At the centre of the binding site lay an exposed proline of the target, against which side chains from the antibody's light-chain loops converged. The target was a DUF5615 domain-containing protein from a Verrucomicrobiota bacterium, possibly a single domain of it, and the binder was an antibody Fv. All structures and binding effects reported here were computed, and none was measured.

Target sequence: MVESAKFFGALNAEEAAQISKRHNVTWVIAYDADRLARNSAPILEHPVSPNAFCYLLDRRPSEVPPFLRLMAQTGRFKLFRALNP

Starting design: VH: QVQLVQSGAEVKKPGSSVKVSCKASGYTFTTAYINWVRQAPGQGLEWMGRIDPYDGKTDYNGKFKGRVTITADKSTSTAYMELSSLRSEDTAVYYCARSPIFNPKLNYWGQGTLVTVSS VL: DIVMTQTPLSLPVTPGEPASISCRSSKSLQNKYGFDYLYWYLQKPGQSPQLLIYQVDQLQSGVPDRFSGSGSGTDFTLKISRVEAEDVGVYYCAQALELPYTFGGGTKVEIK

Computed backbone of the complex, before any changes:
């Protein structure tokens, strides 16, 4: 719960990649960044930045860090594969 | 669509300063870095620095030894690069370029601004 | 600073022929998670540079699939399977593993 909020609230590629590796993330689904940010803010004990990872995943999926690959997009849903070379 | 529009060409004397502007449109200005890259005539590309417009944090290429100052104005969605103590070797085309926070690709470029330094 | 070395410096090609450009870095461009921060840019005559390939082998949106990238660590290659007249210009590799970002010296591709 806290680690999911930290992942989606991450502010840089290193932070997001570290959490992905630590928790062996394999797939990420993004579809409603505003809801996810709202639900994450109490857990993080601060507001989620408009530059946070969840907004990138939902609104700018072509700009993801190298450990993610966009595999499918159906309307509002984006499916990413997490890569662990 | 994302656009970066730069200020016009300038002719400067050695020892002076130049300030080049880069007006961004087509995206939320505070969500990406603005980078500055220069190209001397017939030469390659040289990264000068960048700014995060969200908080104003900058990173500079140390080659310029503090002669470069990069700023951003959120209210006008405009980034600026100022180069001081100009020399003839600073004659170049100066580009602004946008890069995502999470992936450092320079995916949108301004049209370039020629700065000529001559006595 | 990471030094980026490109070969060849000049590459005259016949339309329809393949082309290959080599880029070598002075240190590994691989971060601690195994991802290489190597990028390719094209500057057509009289134009600004444009992003062609990011992260070694990922085509930027709108880039034709006759372009491909490969490599890892310190050795990288850009290939054009069949050169077209619109592909002329100077190709630059670049690293974005660490600041300052640095570019190769460029490879001028032209039709002979």
């Amino acid at each position: 719960m806290v680690e999911s909020a930290k992942f989606f609230g991450a502010l840089n590629a290193e932070e997001a990649a570290q959490i992905s590796k630590r928790h062996n993330v394999t797939w990420v689904i993004a579809y409603d960044a505003d809801r996810l940010a709202r639900n994450s803010a109490p857990i993080l004990e601060h507001p989620v930045s408009p530059n946070a990872f969840c907004y990138l995943l939902d609104r700018r999926p072509s700009e993801v860090p190298p450990f993610l690959r966009l595999m499918a997009q159906t309307g509002r849903f984006k499916l990413f594969r997490a890569l662990n070379p | 669509q994302v656009q970066l529009v730069q200020s016009g060409a300038e002719v400067k004397k050695p020892g002076s300063s130049v300030k080049v502007s880069c007006k961004a449109s087509g995206y939320t200005f505070t969500t990406a870095y603005i980078n500055w890259v220069r190209q001397a005539p017939g030469q390659g590309l040289e990264w000068m620095g960048r700014i995060d417009p969200y908080d104003g944090k900058t990173d500079y290429n140390g080659k310029f030894k503090g002669r470069v100052t990069i700023t951003a104005d959120k209210s006008t969605s405009t980034a600026y690069m100022e180069l001081s103590s100009l020399r003839s070797e600073d004659t170049a085309v100066y580009y602004c370029a946008r890069s995502p926070i999470f992936n450092p690709k320079l995916n949108y470029w301004g049209q370039g601004t020629l700065v000529t330094v001559s006595s | 600073d990471i030094v980026m070395t490109q070969t060849p410096l000049s590459l005259p090609v016949t339309p329809g022929e393949p082309a290959s450009i080599s880029c070598r870095s002075s240190k590994s461009l691989q971060n601690k998670y195994g991802f290489d921060y190597l990028y390719w840019y094209l500057q057509k005559p009289g134009q600004s540079p444009q992003l062609l390939i990011y992260q070694v082998d990922q085509l930027q949106s709108g880039v034709p699939d006759r372009f491909s990238g490969s490599g890892s660590g310190t050795d990288f290659t850009l290939k054009i399977s069949r050169v077209e007249a619109e592909d002329v210009g100077v190709y630059y590799c670049a690293q974005a593993l660490e600041l300052p970002y640095t570019f190769g010296g460029g490879t001028k591709v032209e039709i002979k």

Residues were numbered sequentially along each chain, without a standard antibody scheme. Each trial was built on and compared with the incumbent, the best design up to that point.

## Trial 1

Heavy-chain F102Y and N103F were combined with light-chain F35M. In CDR-H3, F102 had occupied a largely nonpolar pocket formed by target A10, L11, N12, A13, F53, L56 and P65, while N103 had hydrogen-bonded to the backbone of target V64. In CDR-L1, F35 had covered target P66, F67, L83 and P85.

With these edits, predicted affinity fell sharply. No reliable bound structure emerged, and the loss could not be assigned to any one edit.

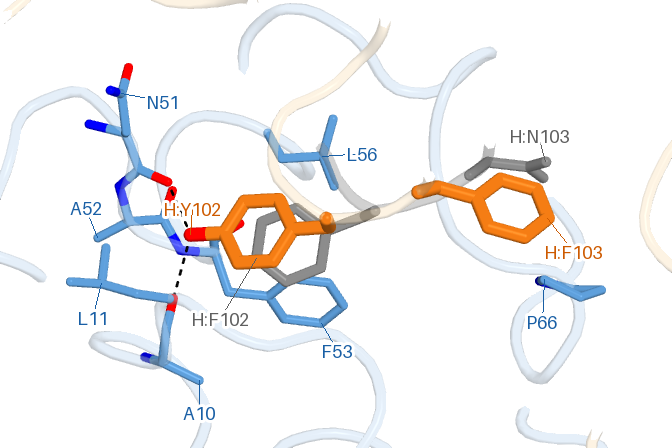
Heavy-chain F102Y and N103F near target L11, F53, L56 and P66, with old side chains in gray, new ones in orange and target residues in blue. In every panel, a dashed line is a polar contact in that particular model; the text goes by what most predictions agree on, which may be fewer bonds.

## Trial 2

Light-chain Y33F removed the hydroxyl from a CDR-L1 ring that had lain along target helix residues E14, A17, Q18 and K21 and hydrogen-bonded to E14.

Predicted binding after Y33F improved, and this design became the incumbent. The ring kept its helix contacts, and light-chain K32 now rested against target E14, its salt-bridge partner. The exposed hydrogen bond had probably contributed little, since water could replace it.

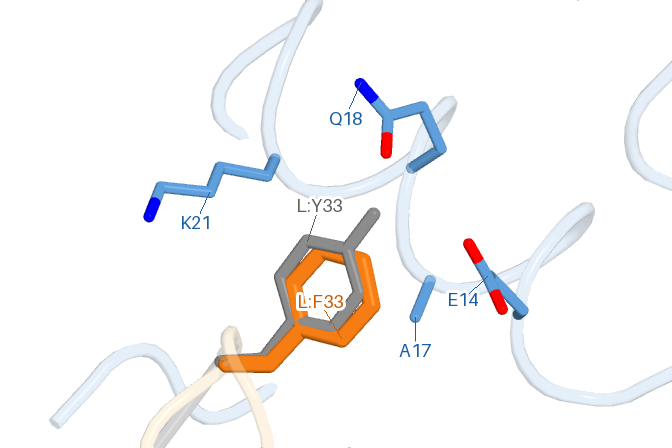
Light-chain Y33F beside target E14, A17, Q18 and K21.

## Trial 3

Light-chain F33V replaced the ring spanning target E14, A17, Q18 and K21 with a short, branched side chain.

With F33V applied, modelled binding was reduced. Valine reached only A17 and Q18, which suggested that the broader coverage of the helix mattered. Heavy-chain F102 gained contact with target A52, but the edit was dropped.

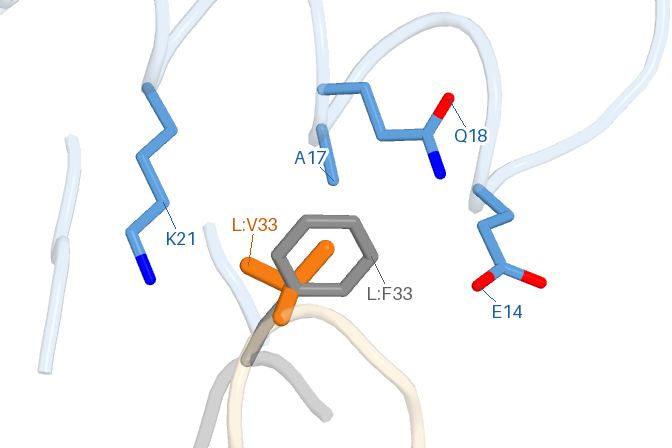
Light-chain F33V beside target E14, A17, Q18 and K21.

## Trial 4

Heavy-chain Y54G was combined with light-chain F33L and Y37F. Y54, in CDR-H2, had rested on target P50 and N51, F33 on the target helix, and Y37 on target P66.

The edits yielded a binder predicted to grip far less firmly than the incumbent. G54 made no lasting contact, L33 left the helix and only grazed target P85, and heavy-chain T30 lost its backbone hydrogen bond to target N51. F37 still met P66. Losing ring contacts on both sides of the site was a plausible cause, although no edit was isolated.

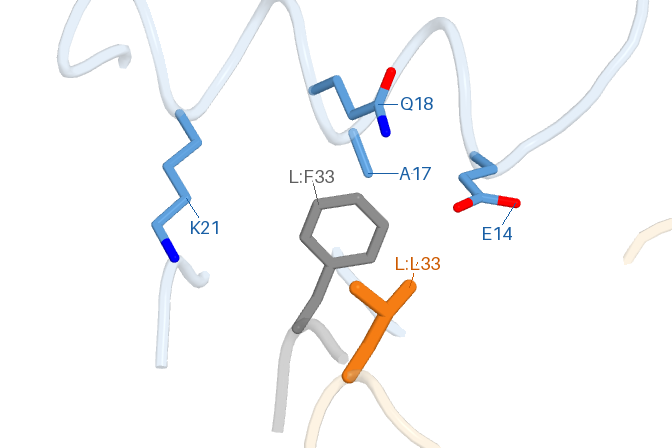
Light-chain F33L with target E14, A17, Q18 and K21.

## Trial 5

Heavy-chain T31N was combined with light-chain N31D and F33Y. T31, in CDR-H1, had leaned on target R60 and F33 on the helix, while light-chain N31 had no consistent partner.

With these edits, computed affinity dropped steeply, and the complex could not be modelled with confidence. Because the starting design had accommodated Y33, that reversion alone seemed an unlikely explanation.

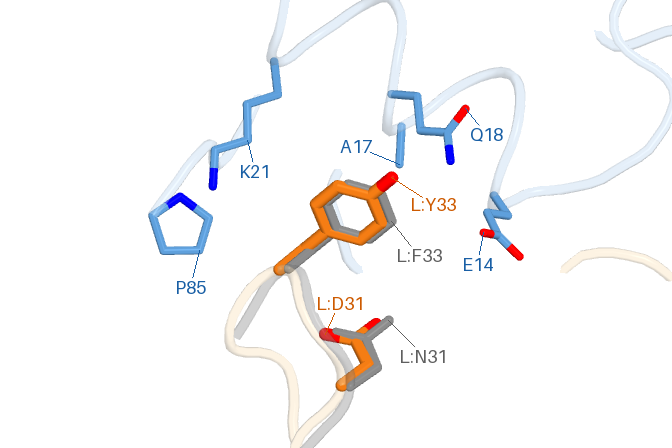
Light-chain F33Y and N31D near target E14, A17, Q18, K21 and P85.

## Trial 6

Heavy-chain R98L removed a CDR-H3 arginine that had formed a salt bridge with target E63 while lying near the like-charged target R60.

Predicted binding after R98L was reduced. Leucine found no stable partner, so the salt bridge had apparently been worth more than any repulsion cost.

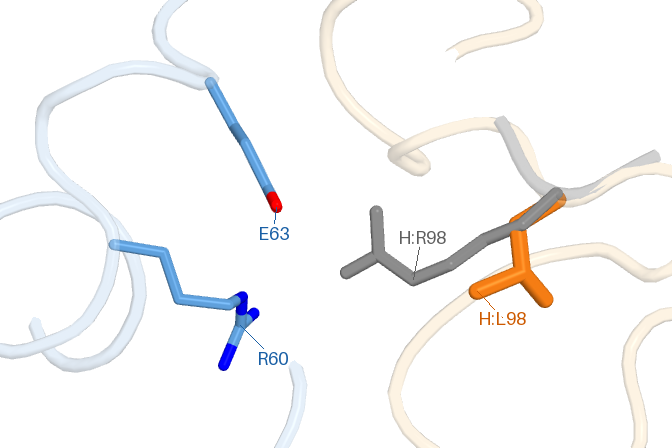
Heavy-chain R98L near target R60 and E63.

## Trial 7

Heavy-chain F102Y, this time alone, added a hydroxyl to the ring lodged among target L11, F53, L56 and their neighbours.

With F102Y applied, binding was expected to be greatly weakened, and no dependable pose was obtained. The pocket probably lacked room for the hydroxyl or a partner to bond with it. This edit could have sufficed for the loss in trial 1.

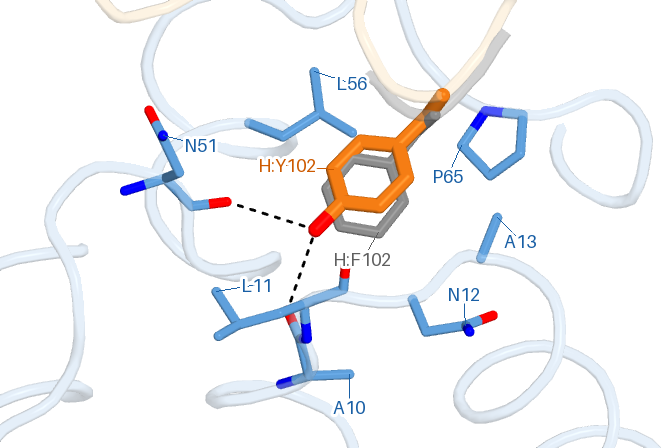
Heavy-chain F102Y among target A10, L11, N12, A13, L56 and P65.

## Trial 8

Light-chain Q55S shortened a CDR-L2 side chain that had rested on target P66.

Q55S yielded a binder predicted to hold the target more firmly, and it became the incumbent. Serine still touched P66, so the contacts did not explain the gain. A smaller, less flexible side chain may have fitted more easily beside the proline.

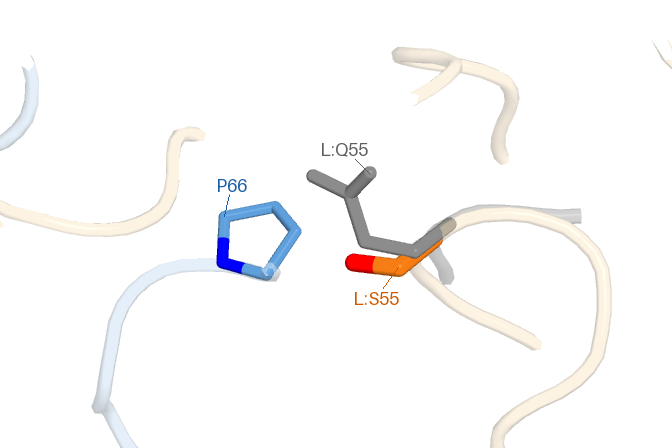
Light-chain Q55S beside target P66.

## Trial 9

Heavy-chain T31D put a negative charge in place of the threonine lying against target R60.

With T31D, predicted affinity fell sharply. Aspartate kept the contact and added a salt bridge to R60, so the visible interactions did not account for the loss. The cost of shedding water, or repulsion from the binder's own heavy-chain D52, may have outweighed the new pairing.

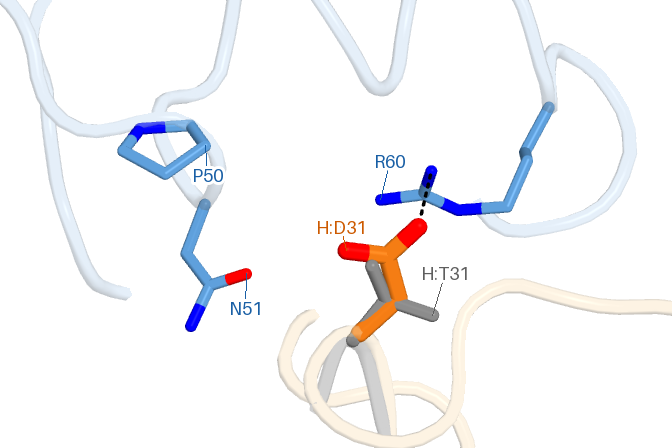
Heavy-chain T31D near target P50, N51 and R60.

## Trial 10

Light-chain F35W enlarged the ring covering target P66, F67, L83 and P85.

Computed binding after F35W was much reduced, and the binder could not be placed reliably. The indole was presumably too bulky for this hydrophobic patch.

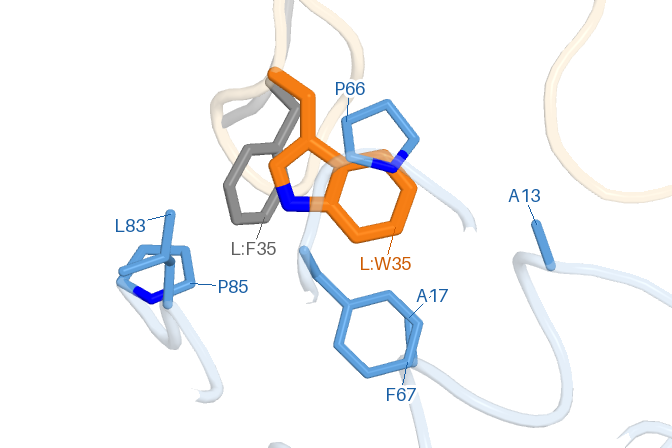
Light-chain F35W near target P66, F67, L83 and P85.

## Trial 11

Light-chain F35L put a smaller, aliphatic side chain on the same patch of target P66, F67, L83 and P85.

With F35L applied, modelled binding was greatly reduced. Leucine kept P66, F67 and P85 but no longer reached L83. Together with trial 10, this suggested that the patch required the size and flat shape of phenylalanine.

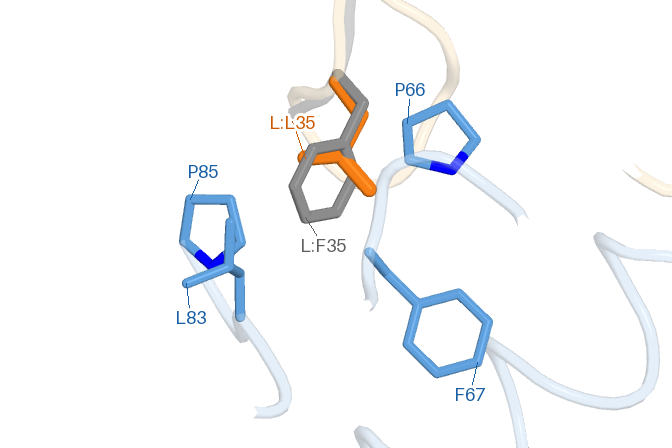
Light-chain F35L against target P66, F67, L83 and P85.

## Trial 12

Heavy-chain T31S removed a methyl group from the residue touching target R60.

T31S yielded a binder predicted to grip about as firmly as the incumbent, which was retained. Serine only brushed target N51 and R60, implying that the threonine contact had contributed little.

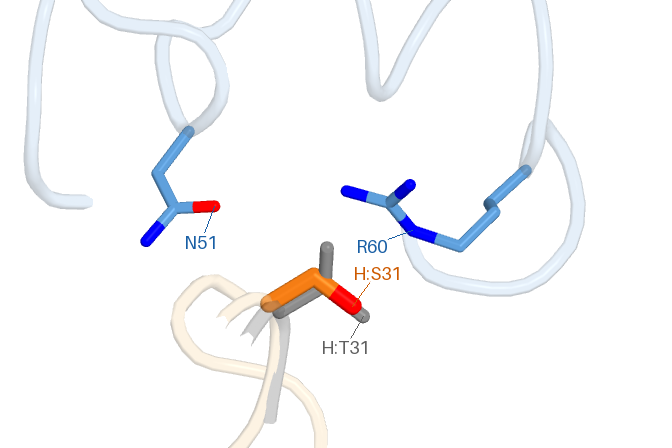
Heavy-chain T31S near target N51 and R60.

## Trial 13

Heavy-chain D52N neutralised a CDR-H2 residue that had made no persistent contact with the target.

With D52N, predicted affinity rose, and the design became the incumbent. Asparagine made no persistent contact either, leaving the gain without a direct explanation. Removing an unpaired charge near the interface may have helped.

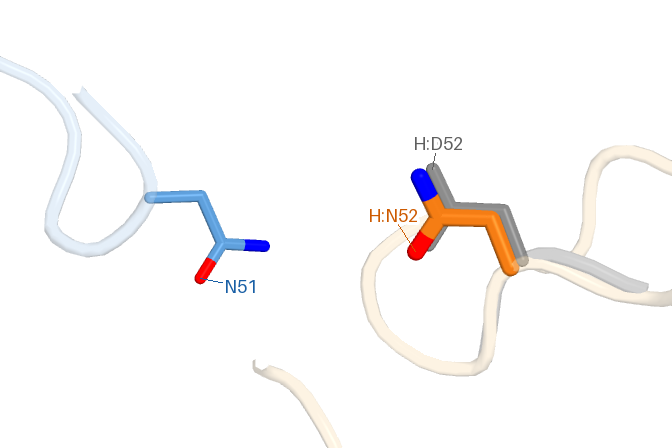
Heavy-chain D52N near target N51.

## Trial 14

Heavy-chain T31K introduced a long, positive side chain where threonine had met target R60.

Predicted binding after T31K was reduced. Lysine hydrogen-bonded to target N51 and the backbone of P50, but it also lay against R60. Repulsion between those charges probably outweighed the added bonds.

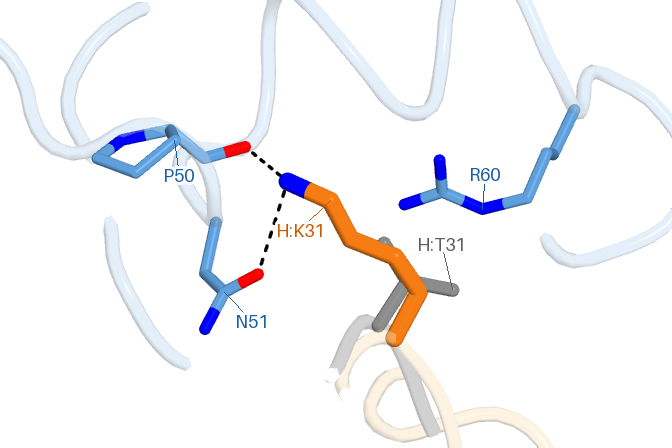
Heavy-chain T31K near target P50, N51 and R60.

## Trial 15

Heavy-chain F102W was combined with light-chain F33W and Y54V. F102 had filled the target pocket, F33 had covered the helix, and light-chain Y54, a framework residue, had grazed target S62.

With these edits applied, binding was expected to be far weaker. W33 kept the helix contacts, W102 lost target A10, and V54 had no steady partner. Heavy-chain T30 and Y54 also lost their contacts with target N51 and P50, respectively. The larger rings may have displaced the binder, but their effects were not separated.

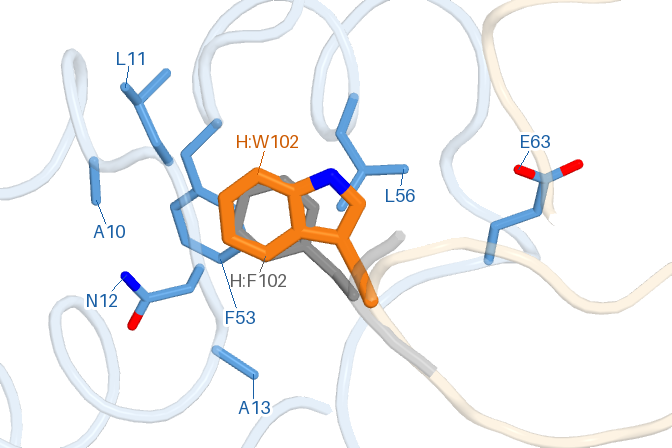
Heavy-chain F102W among target A10, L11, N12, A13, F53 and L56.

## Trial 16

Heavy-chain T31D, K57G and I101L were made together. T31 had rested on target R60, K57 in CDR-H2 had no regular partner, and I101 in CDR-H3 had marginally touched target L11.

The edits yielded a binder predicted to grip more firmly, and all were carried forward in the new incumbent. D31 formed a salt bridge with R60, L101 settled against target N51, heavy-chain N52 hydrogen-bonded to N51, and F102 gained target A52. A salt bridge between light-chain D57 and target R69 was lost.

No single edit could be credited. The contrast with trial 9 suggested that D31 depended on its surroundings, perhaps on the earlier neutralisation of D52 or on the accompanying edits.

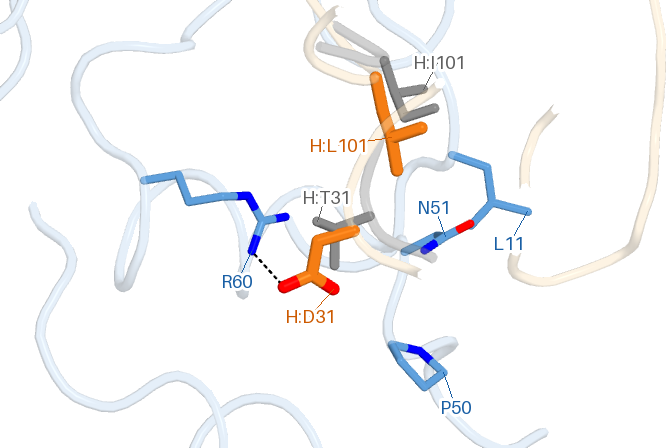
Heavy-chain T31D and I101L near target L11, P50, N51 and R60.

## Trial 17

Light-chain Y54N replaced the framework ring that had skimmed target S62.

With Y54N, predicted affinity stayed about where it was, and the incumbent was kept. Asparagine made no lasting contact, so the original one had probably been dispensable.

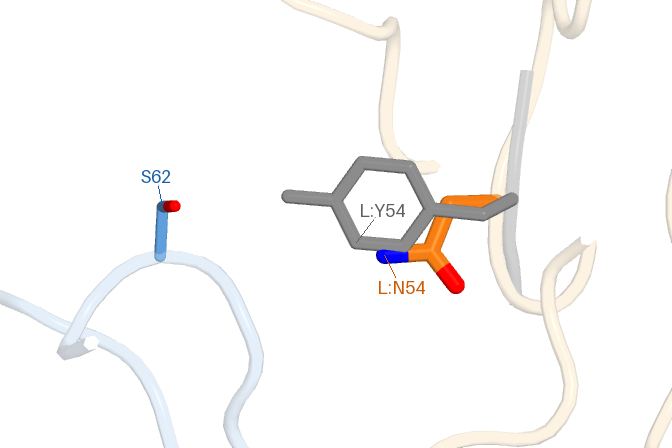
Light-chain Y54N near target S62.

## The resulting design

The best design was that of trial 16, carrying heavy-chain T31D, D52N, K57G and I101L with light-chain Y33F and Q55S. It was predicted to bind far better than the starting design, and its interface was modelled with confidence.

Final design: VH: QVQLVQSGAEVKKPGSSVKVSCKASGYTFTDAYINWVRQAPGQGLEWMGRINPYDGGTDYNGKFKGRVTITADKSTSTAYMELSSLRSEDTAVYYCARSPLFNPKLNYWGQGTLVTVSS VL: DIVMTQTPLSLPVTPGEPASISCRSSKSLQNKFGFDYLYWYLQKPGQSPQLLIYSVDQLQSGVPDRFSGSGSGTDFTLKISRVEAEDVGVYYCAQALELPYTFGGGTKVEIK

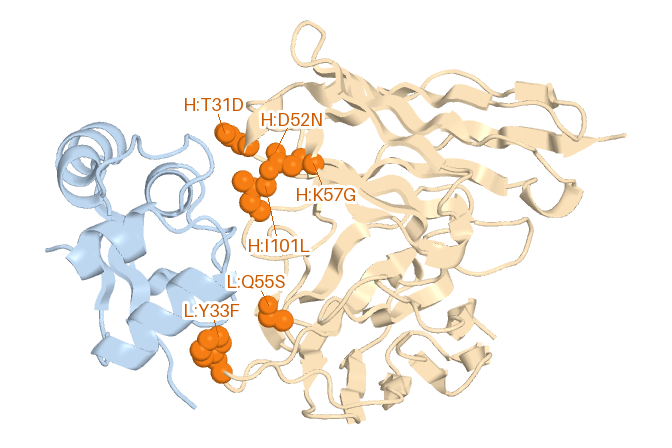
The final complex, with the target in pale blue, the binder in pale orange and side chains that differ from the start as orange spheres.

The predictions favoured phenylalanine at heavy-chain 102 in the L11, F53 and L56 pocket of the target, at light-chain 35 on the P66 to P85 patch, and at light-chain 33 along the E14 to K21 helix. They also favoured heavy-chain R98 opposite target E63, a small serine at light-chain 55 beside target P66, and a neutral asparagine at heavy-chain 52 near target N51. Heavy-chain D31 opposite target R60 was favoured only in the company of N52, G57 and L101.

The changes to avoid, according to the predictions, were a hydroxyl on heavy-chain F102, a larger or aliphatic replacement for light-chain F35, a short side chain at light-chain 33, and a positive charge at heavy-chain 31. Well-fitted nonpolar rings appeared to carry this interface, while an added hydrogen bond or salt bridge did not by itself ensure better predicted binding.